Designing a minibinder for a bacterial zinc uptake protein

A surface that mixes oily and charged side chains sets a binder two tasks: to cover the nonpolar groups snugly, and to leave the polar ones with either water or a bonding partner. The site considered here, built from helices and adjoining loops, is such a surface. It belongs to the substrate-binding protein of zinc uptake complex component A, from Bacillales, and the binder is a helical protein of 79 residues. All structures and outcomes below are computed predictions, and none has been tested at the bench.

Target sequence: MNVDPHVWLDPIRSVTVAENIKNVLVELDPDNKEEFEKNFNNLKNDLEELDTEFNNMVNGSKNNTFIVSHSAYGYWEGVYGLNKIGISGLYPTDEPSHKELIETISLVKENNLQYIYFEPNLTNKVAKAVKNETGAETLTLQNLESISKKDQDSNEDYFSIMRKNIESLKQELN

Starting binder: MKKLPKEIREFFEELRELDPEEQVEYIKKYSGPMNPDFKEFLKALLKGEISLIDVMIGKVPEKAEKLLEKAAKRAKEAQ

The two are predicted to dock like this:
Amino acid sequence: MNVDPHVWLDPIRSVTVAENIKNVLVELDPDNKEEFEKNFNNLKNDLEELDTEFNNMVNGSKNNTFIVSHSAYGYWEGVYGLNKIGISGLYPTDEPSHKELIETISLVKENNLQYIYFEPNLTNKVAKAVKNETGAETLTLQNLESISKKDQDSNEDYFSIMRKNIESLKQELN
Amino acid sequence: MKKLPKEIREFFEELRELDPEEQVEYIKKYSGPMNPDFKEFLKALLKGEISLIDVMIGKVPEKAEKLLEKAAKRAKEAQ
Repeated sequence: MNVDPHVWLDPIRSVTVAENIKNVLVELDPDNKEEFEKNFNNLKNDLEELDTEFNNMVNGSKNNTFIVSHSAYGYWEGVYGLNKIGISGLYPTDEPSHKELIETISLVKENNLQYIYFEPNLTNKVAKAVKNETGAETLTLQNLESISKKDQDSNEDYFSIMRKNIESLKQELN
Repeated sequence: MKKLPKEIREFFEELRELDPEEQVEYIKKYSGPMNPDFKEFLKALLKGEISLIDVMIGKVPEKAEKLLEKAAKRAKEAQ
């Protein structure tokens, strides 16, 4: 069975990892237990707040379906009740073939979609081709699989990037 | 160092795929007496000196580059 490797897109799984690290460190270094517990609880609260924000966006939404060019985001289906449509062969940097465009047009129409989601490296050439051929606009989602030098040099962190994902999805779902 | 060391990235990648009980044993294996630099790295994460969640997605904090290099070297030797 294939497992979606993008587990970090589920903030609650990250709470579990952090808690297990905290528990081991409390066992190995009990003199710092209070500090470890305090910092874990702060991180847990931040992650649970993000999880709540995501759930609130989805629960307030008219729709639950989004179409994306990447195979990531499977955890959002089980965690938040979304319906992900992945398009095989649709890449952010390669102009789509005629076959891929026809498949995309059908999916956009069948699901009454306004947007197609790509990774942030989407080129203007591909964005124009998609809009001209399908009628759908393009937006971005970040799967956080790797972090660029640009993101490392900026004020972006996991929480700000995830909140951008929530706002991006809201465009299609509301 | 602008890129998270391979050994640290692989540690979190494996950890996140394990069941909770397996995670505890895996963390203990890496945090044992033979890897004091990795233990110090995890302590820095839990003291808030380094953001745990940011490291998990590959963000390399400038303040921690030396500690991360030491921890990665020790993790490689412990494998």

In the starting model, binder helices 1 to 4 meet a nonpolar stretch that includes target V17, I21, V24, L25 and F36, with acidic target residues such as E27, D29 and D157 nearby. Each candidate is made from the best design so far and compared with it. Mutations always refer to the binder.

Candidate 1. With R16Q and K59R, predicted affinity stays about the same. R16, in helix 1, lies against target V7 and W8, whereas the shorter glutamine reaches only V7. In the binder's loop, arginine preserves the hydrogen bond from K59 to the backbone of target E156. Losing the tryptophan contact has no evident cost in this pairing, and the starting design is kept.

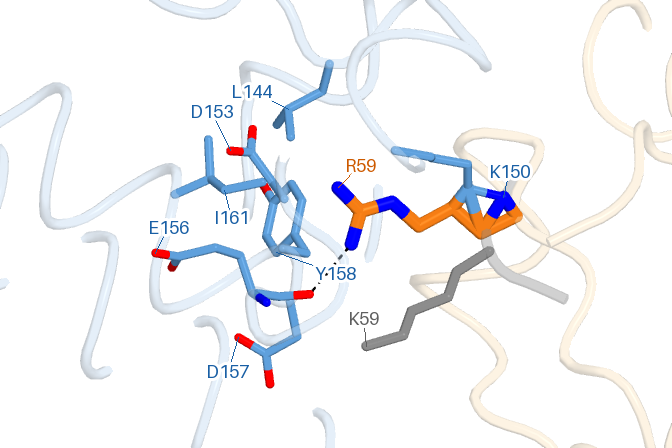
K59R near target E156, D157 and Y158, with the old side chain in gray, the new one in orange and target residues in blue. Each close-up shows one of several predicted models, with close polar atoms joined by dashes; the text counts only contacts that most of the models share.

Candidate 2. I27K is predicted to weaken binding. From helix 2, I27 rests on target N20, I21 and V24, but the lysine variant cannot be placed with confidence. A charged group probably suits this largely nonpolar spot poorly, and isoleucine stays.

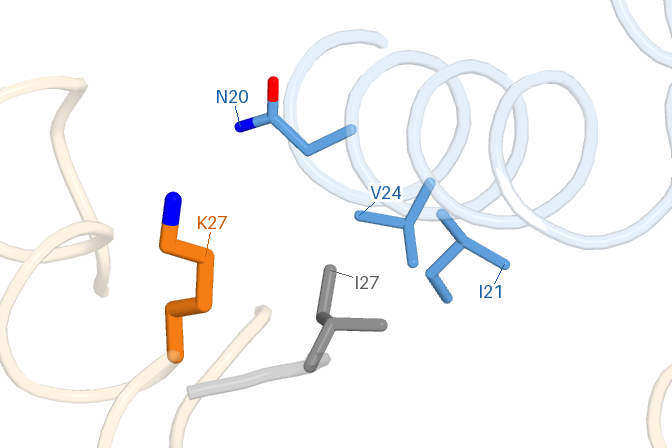
I27K beside target N20, I21 and V24, with the variant laid onto the earlier design's pose.

Candidate 3. I27V comes out behind in the prediction. It too lacks a reliable pose and is dropped. Valine is nonpolar and branched like isoleucine but has one carbon fewer. Taken with the lysine result, this suggests that spanning target N20, I21 and V24 takes enough bulk as well as hydrophobic character.

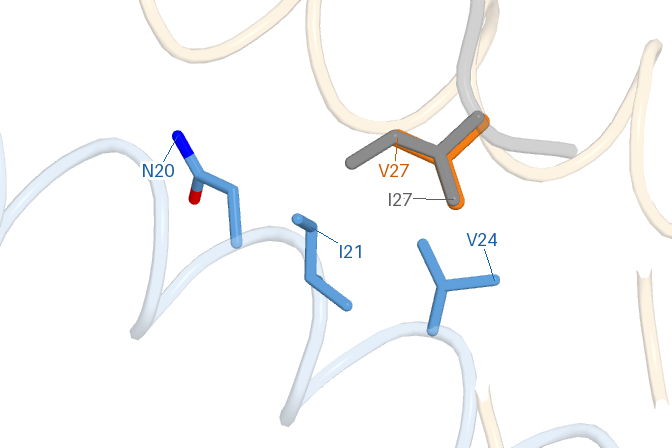
I27V with target N20, I21 and V24.

Candidate 4. When F12L is combined with K59M, computed binding goes down. F12, in helix 1, only grazes target I21, while K59 bonds to the backbone of target E156. Methionine has no side-chain donor for such a bond, which may matter, but the pose is uncertain and either mutation could be responsible. Neither is kept.

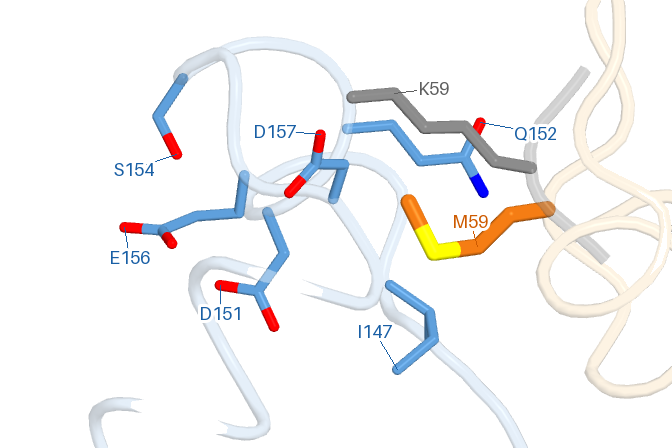
K59M near target I147, D151, Q152 and E156.

Candidate 5. K59R alone leaves computed binding essentially level. Arginine retains the bond to the backbone of target E156 and adds packing against target I147. Elsewhere, binder K47 trades target E35 for N39, and binder L46 loses its contact with target I21 and its backbone bond to N39. Either basic residue seems to serve at position 59, and lysine remains.

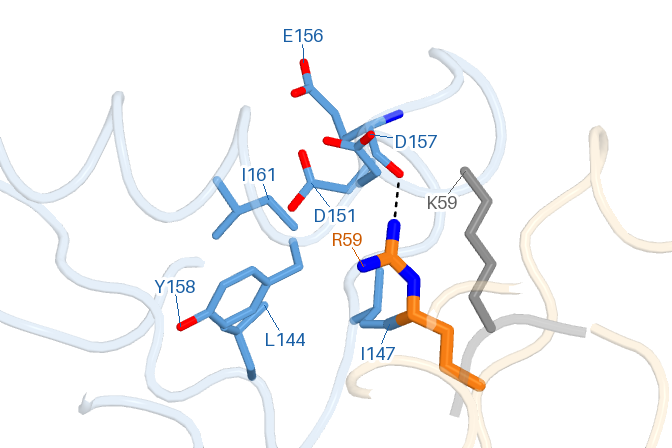
K59R among target L144, I147, E156 and Y158.

Candidate 6. Predicted affinity falls with F12Y and I57L. The first adds a hydroxyl to a ring at the margin of target I21. The second moves the branch point of a helix 4 side chain that fits among target W8, L144, I147 and Y158. Shape may matter in that cluster, but no dependable pose emerges and the two effects cannot be separated. The pair is discarded.

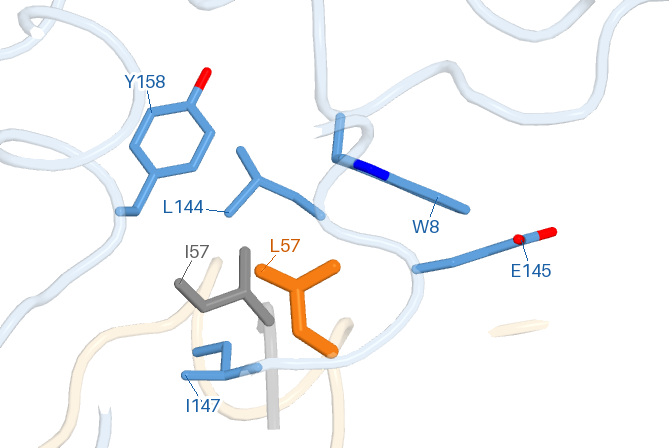
I57L with target W8, L144, I147 and Y158.

Candidate 7. Q23Y is predicted to weaken binding greatly. Q23, in helix 2, both touches target N20 and hydrogen bonds to it, a natural pairing of two amides. The tyrosine variant has no trustworthy placement. Its large, rigid ring probably cannot reproduce that close polar fit, so glutamine is retained.

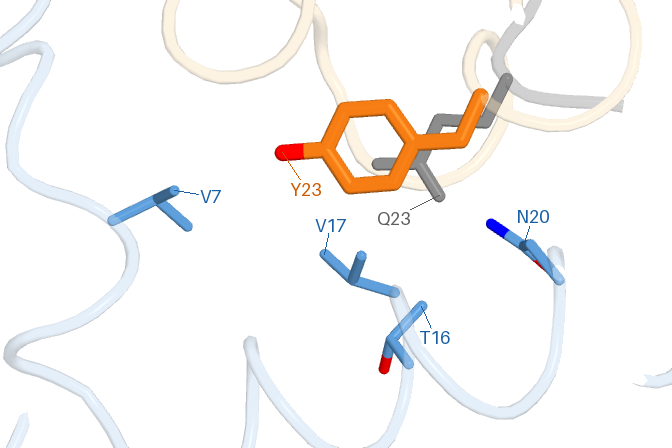
Q23Y near target T16, V17 and N20.

Candidate 8. Q23P with L46I comes out behind in the prediction. Proline removes the amide that bonds to target N20 and can distort a helix. L46, in helix 3, nestles among target I21, K22, L25 and F36, where isoleucine would bring its branch closer to the backbone. With the pose in doubt, neither explanation is established, and both mutations are left behind.

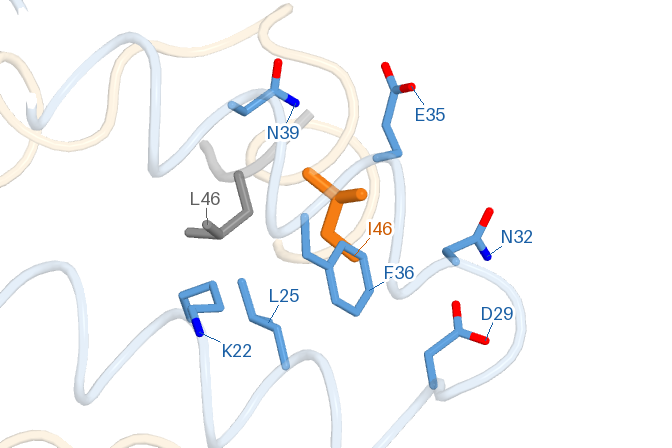
L46I near target K22, L25, F36 and N39.

Candidate 9. Computed binding goes down sharply with K47T and G58V. K47, in helix 3, lies along target E35 and F36 and makes a backbone hydrogen bond with target N39; threonine has much less reach. G58 has no steady target contact, but valine could restrict the loop it occupies. The variant's position on the target is unresolved, and it is set aside.

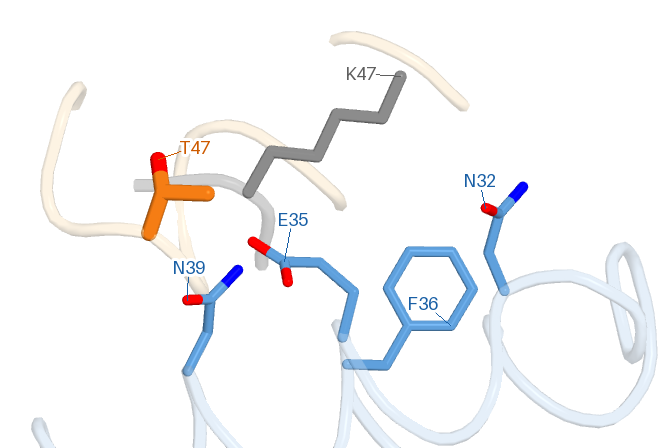
K47T with target N32, E35, F36 and N39.

Candidate 10. With L46M, predicted affinity rises. Methionine meets the same target residues as leucine, I21, K22, L25 and F36, and keeps the backbone bond to target N39, while binder K43 loses touch with target F36. These contacts do not explain the gain, although a flexible, unbranched chain may settle into the pocket more comfortably. This becomes the best design so far.

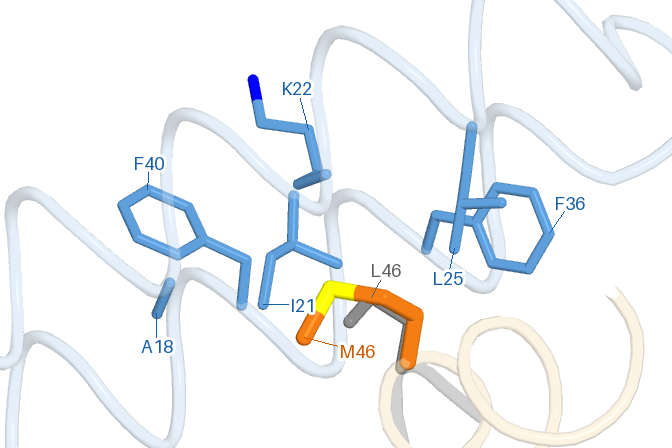
L46M among target I21, K22, L25, F36 and F40.

Candidate 11. E17S and V60Y together are predicted to strengthen binding. Position 17, in helix 1, has no steady target contact before or after. In the loop, Y60 makes a backbone hydrogen bond with target Q152 that V60 lacked, and binder K43 regains target F36. The new bond may help, as may removing a negative charge opposite an acidic target, but neither mutation is tested alone. Both are carried forward with M46.

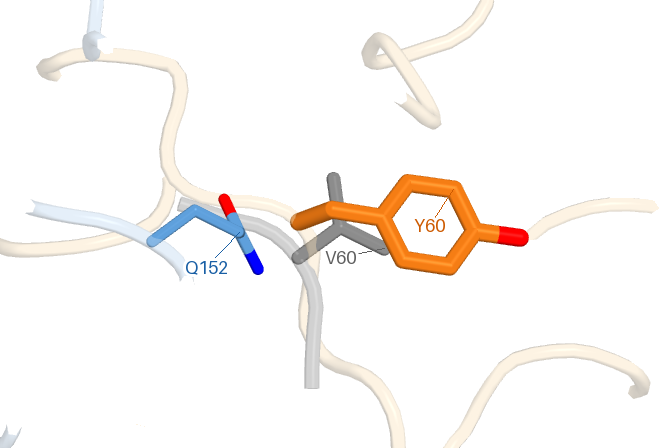
V60Y beside target Q152.

Candidate 12. S31R with M46Q comes out far behind in the prediction. S31, in helix 2, just brushes target V24 and L28, where arginine might be crowded. Glutamine resembles methionine in length but would put a polar amide against target I21, L25 and F36. Burying that amide is a plausible cost, though the model offers no firm pose and cannot apportion the loss. S31 and M46 stay.

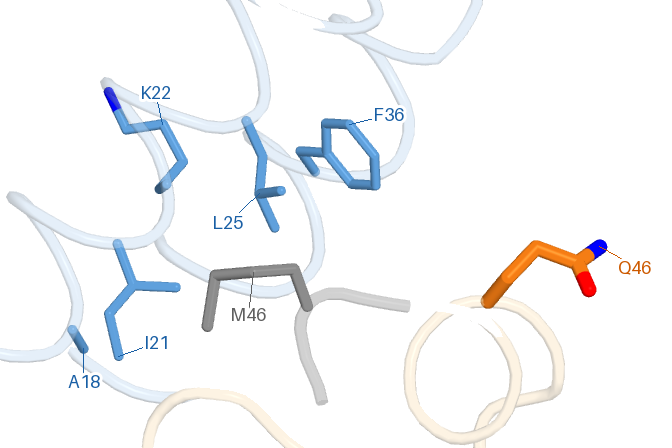
M46Q near target I21, L25 and F36, with the variant laid onto the earlier design's pose.

Candidate 13. Computed binding goes up with E13W and F38M. In helix 1, W13 lightly touches target P5, whereas glutamate had no steady partner. Position 38, in helix 3, makes no lasting target contact in either form. Elsewhere, binder K2 gains a backbone bond with target Q152, and binder K39 and K43 gain packing on target L28 and D29 respectively. Binder L42 loses target I21, and binder L52 loses target L43. The benefit may be indirect, since the mutated residues' own contacts hardly account for it. Both mutations join the best design so far.

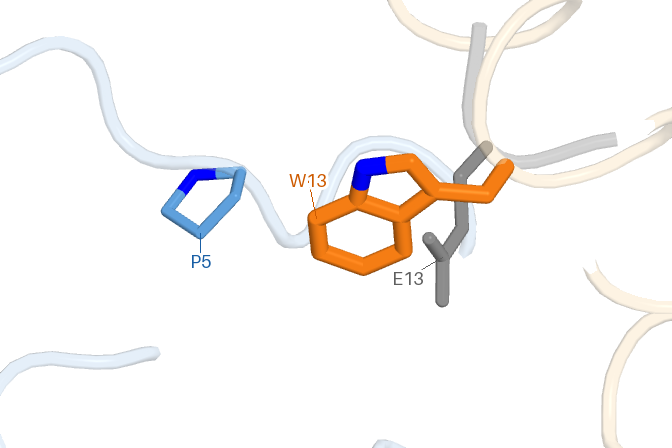
E13W beside target P5.

Candidate 14. Predicted affinity falls steeply with L15M and D54L. L15, in helix 1, covers target V17 and I21. D54, in helix 4, sits near the like charge of target D157 but also hydrogen bonds to the backbone of target Y158. Leucine would relieve the repulsion while forfeiting the side chain's ability to bond. That trade or the altered packing at position 15 could be the cause, as no confident structure is obtained. Neither mutation is adopted.

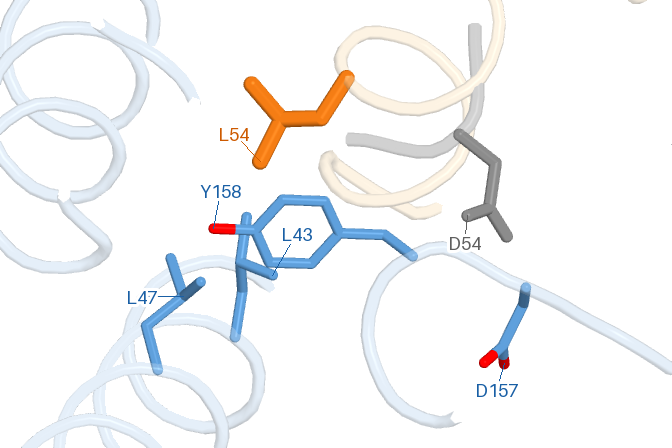
D54L near target D157 and Y158, with the variant laid onto the earlier design's pose.

Candidate 15. F12Y with K47R is predicted to weaken binding substantially. K47 now lies against target N32, E35 and F36 and keeps its backbone bond with target N39. Arginine preserves the charge but has a broader tip, while tyrosine again brings a hydroxyl near target I21. Both candidates containing F12Y fare poorly, yet each has a second mutation and an uncertain pose, so the cause stays open. This pair is also dropped.

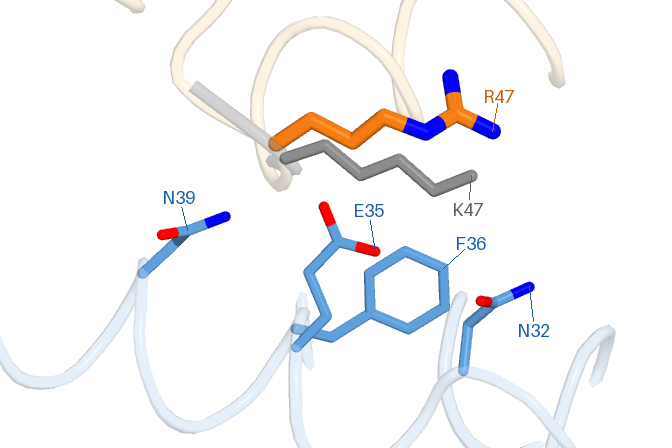
K47R with target N32, E35, F36 and N39.

Candidate 16. With L15R and V24A, computed binding goes down by a wide margin. R15 keeps no steady contact where leucine covered target V17 and I21. In helix 2, binder V24 rested on target N20, but alanine only skims target V24. Binder R16 loses target V7 and W8, and binder K2 loses its bond to target Q152. New contacts from binder M1, F11 and W13, to target S146, I21 and W8 respectively, evidently do not compensate. The interface appears to rearrange as nonpolar packing is lost, and the mutations are not kept.

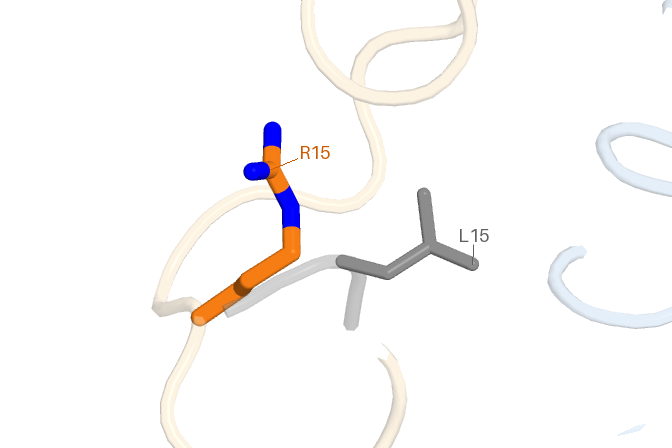
L15R, with the old binder laid onto the new pose and no target residue close enough to be drawn.

The best design overall is candidate 13, which carries E13W, E17S, F38M, L46M and V60Y. It comes out far ahead of the starting binder in the prediction, and its interface is modelled with confidence.

Final binder: MKKLPKEIREFFWELRSLDPEEQVEYIKKYSGPMNPDMKEFLKALMKGEISLIDVMIGKYPEKAEKLLEKAAKRAKEAQ

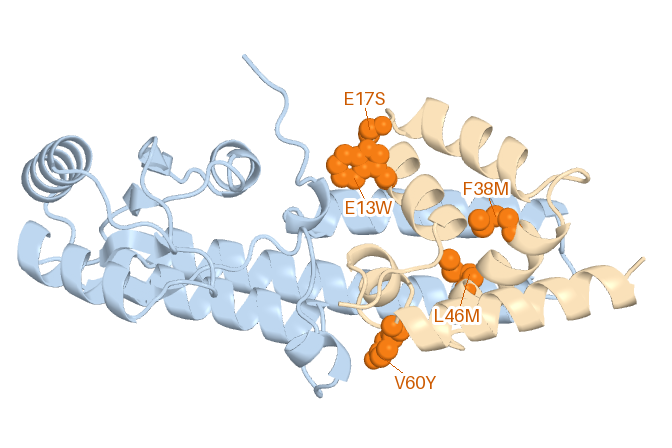
The whole final complex, with the target in pale blue, the binder in pale orange and the side chains that differ from the start as orange spheres.

The predictions favor a binder that covers this target's nonpolar stretch with closely fitted hydrophobic side chains. The clearest preferences are isoleucine at binder position 27, against target I21 and V24, and methionine at 46, among target I21, L25, F36 and F40. Binder L15, L42, L52 and M56 extend that cover, while I53 and I57 meet target Y158.

Around this core, the models favor polar partners: glutamine at binder position 23 for target N20, and lysine or arginine at 59 for the backbone of target E156. The final model also pairs binder K28 and K43 with target E27 and D29. W13, S17, M38 and Y60 are favored as the pairs in which they were introduced. The changes to avoid are a smaller or charged residue at 27 and a bulky ring at 23. On the less certain evidence of double mutations, the predictions also discourage polar groups at 15 and 46, tyrosine at 12, and replacing binder K47, D54 or I57.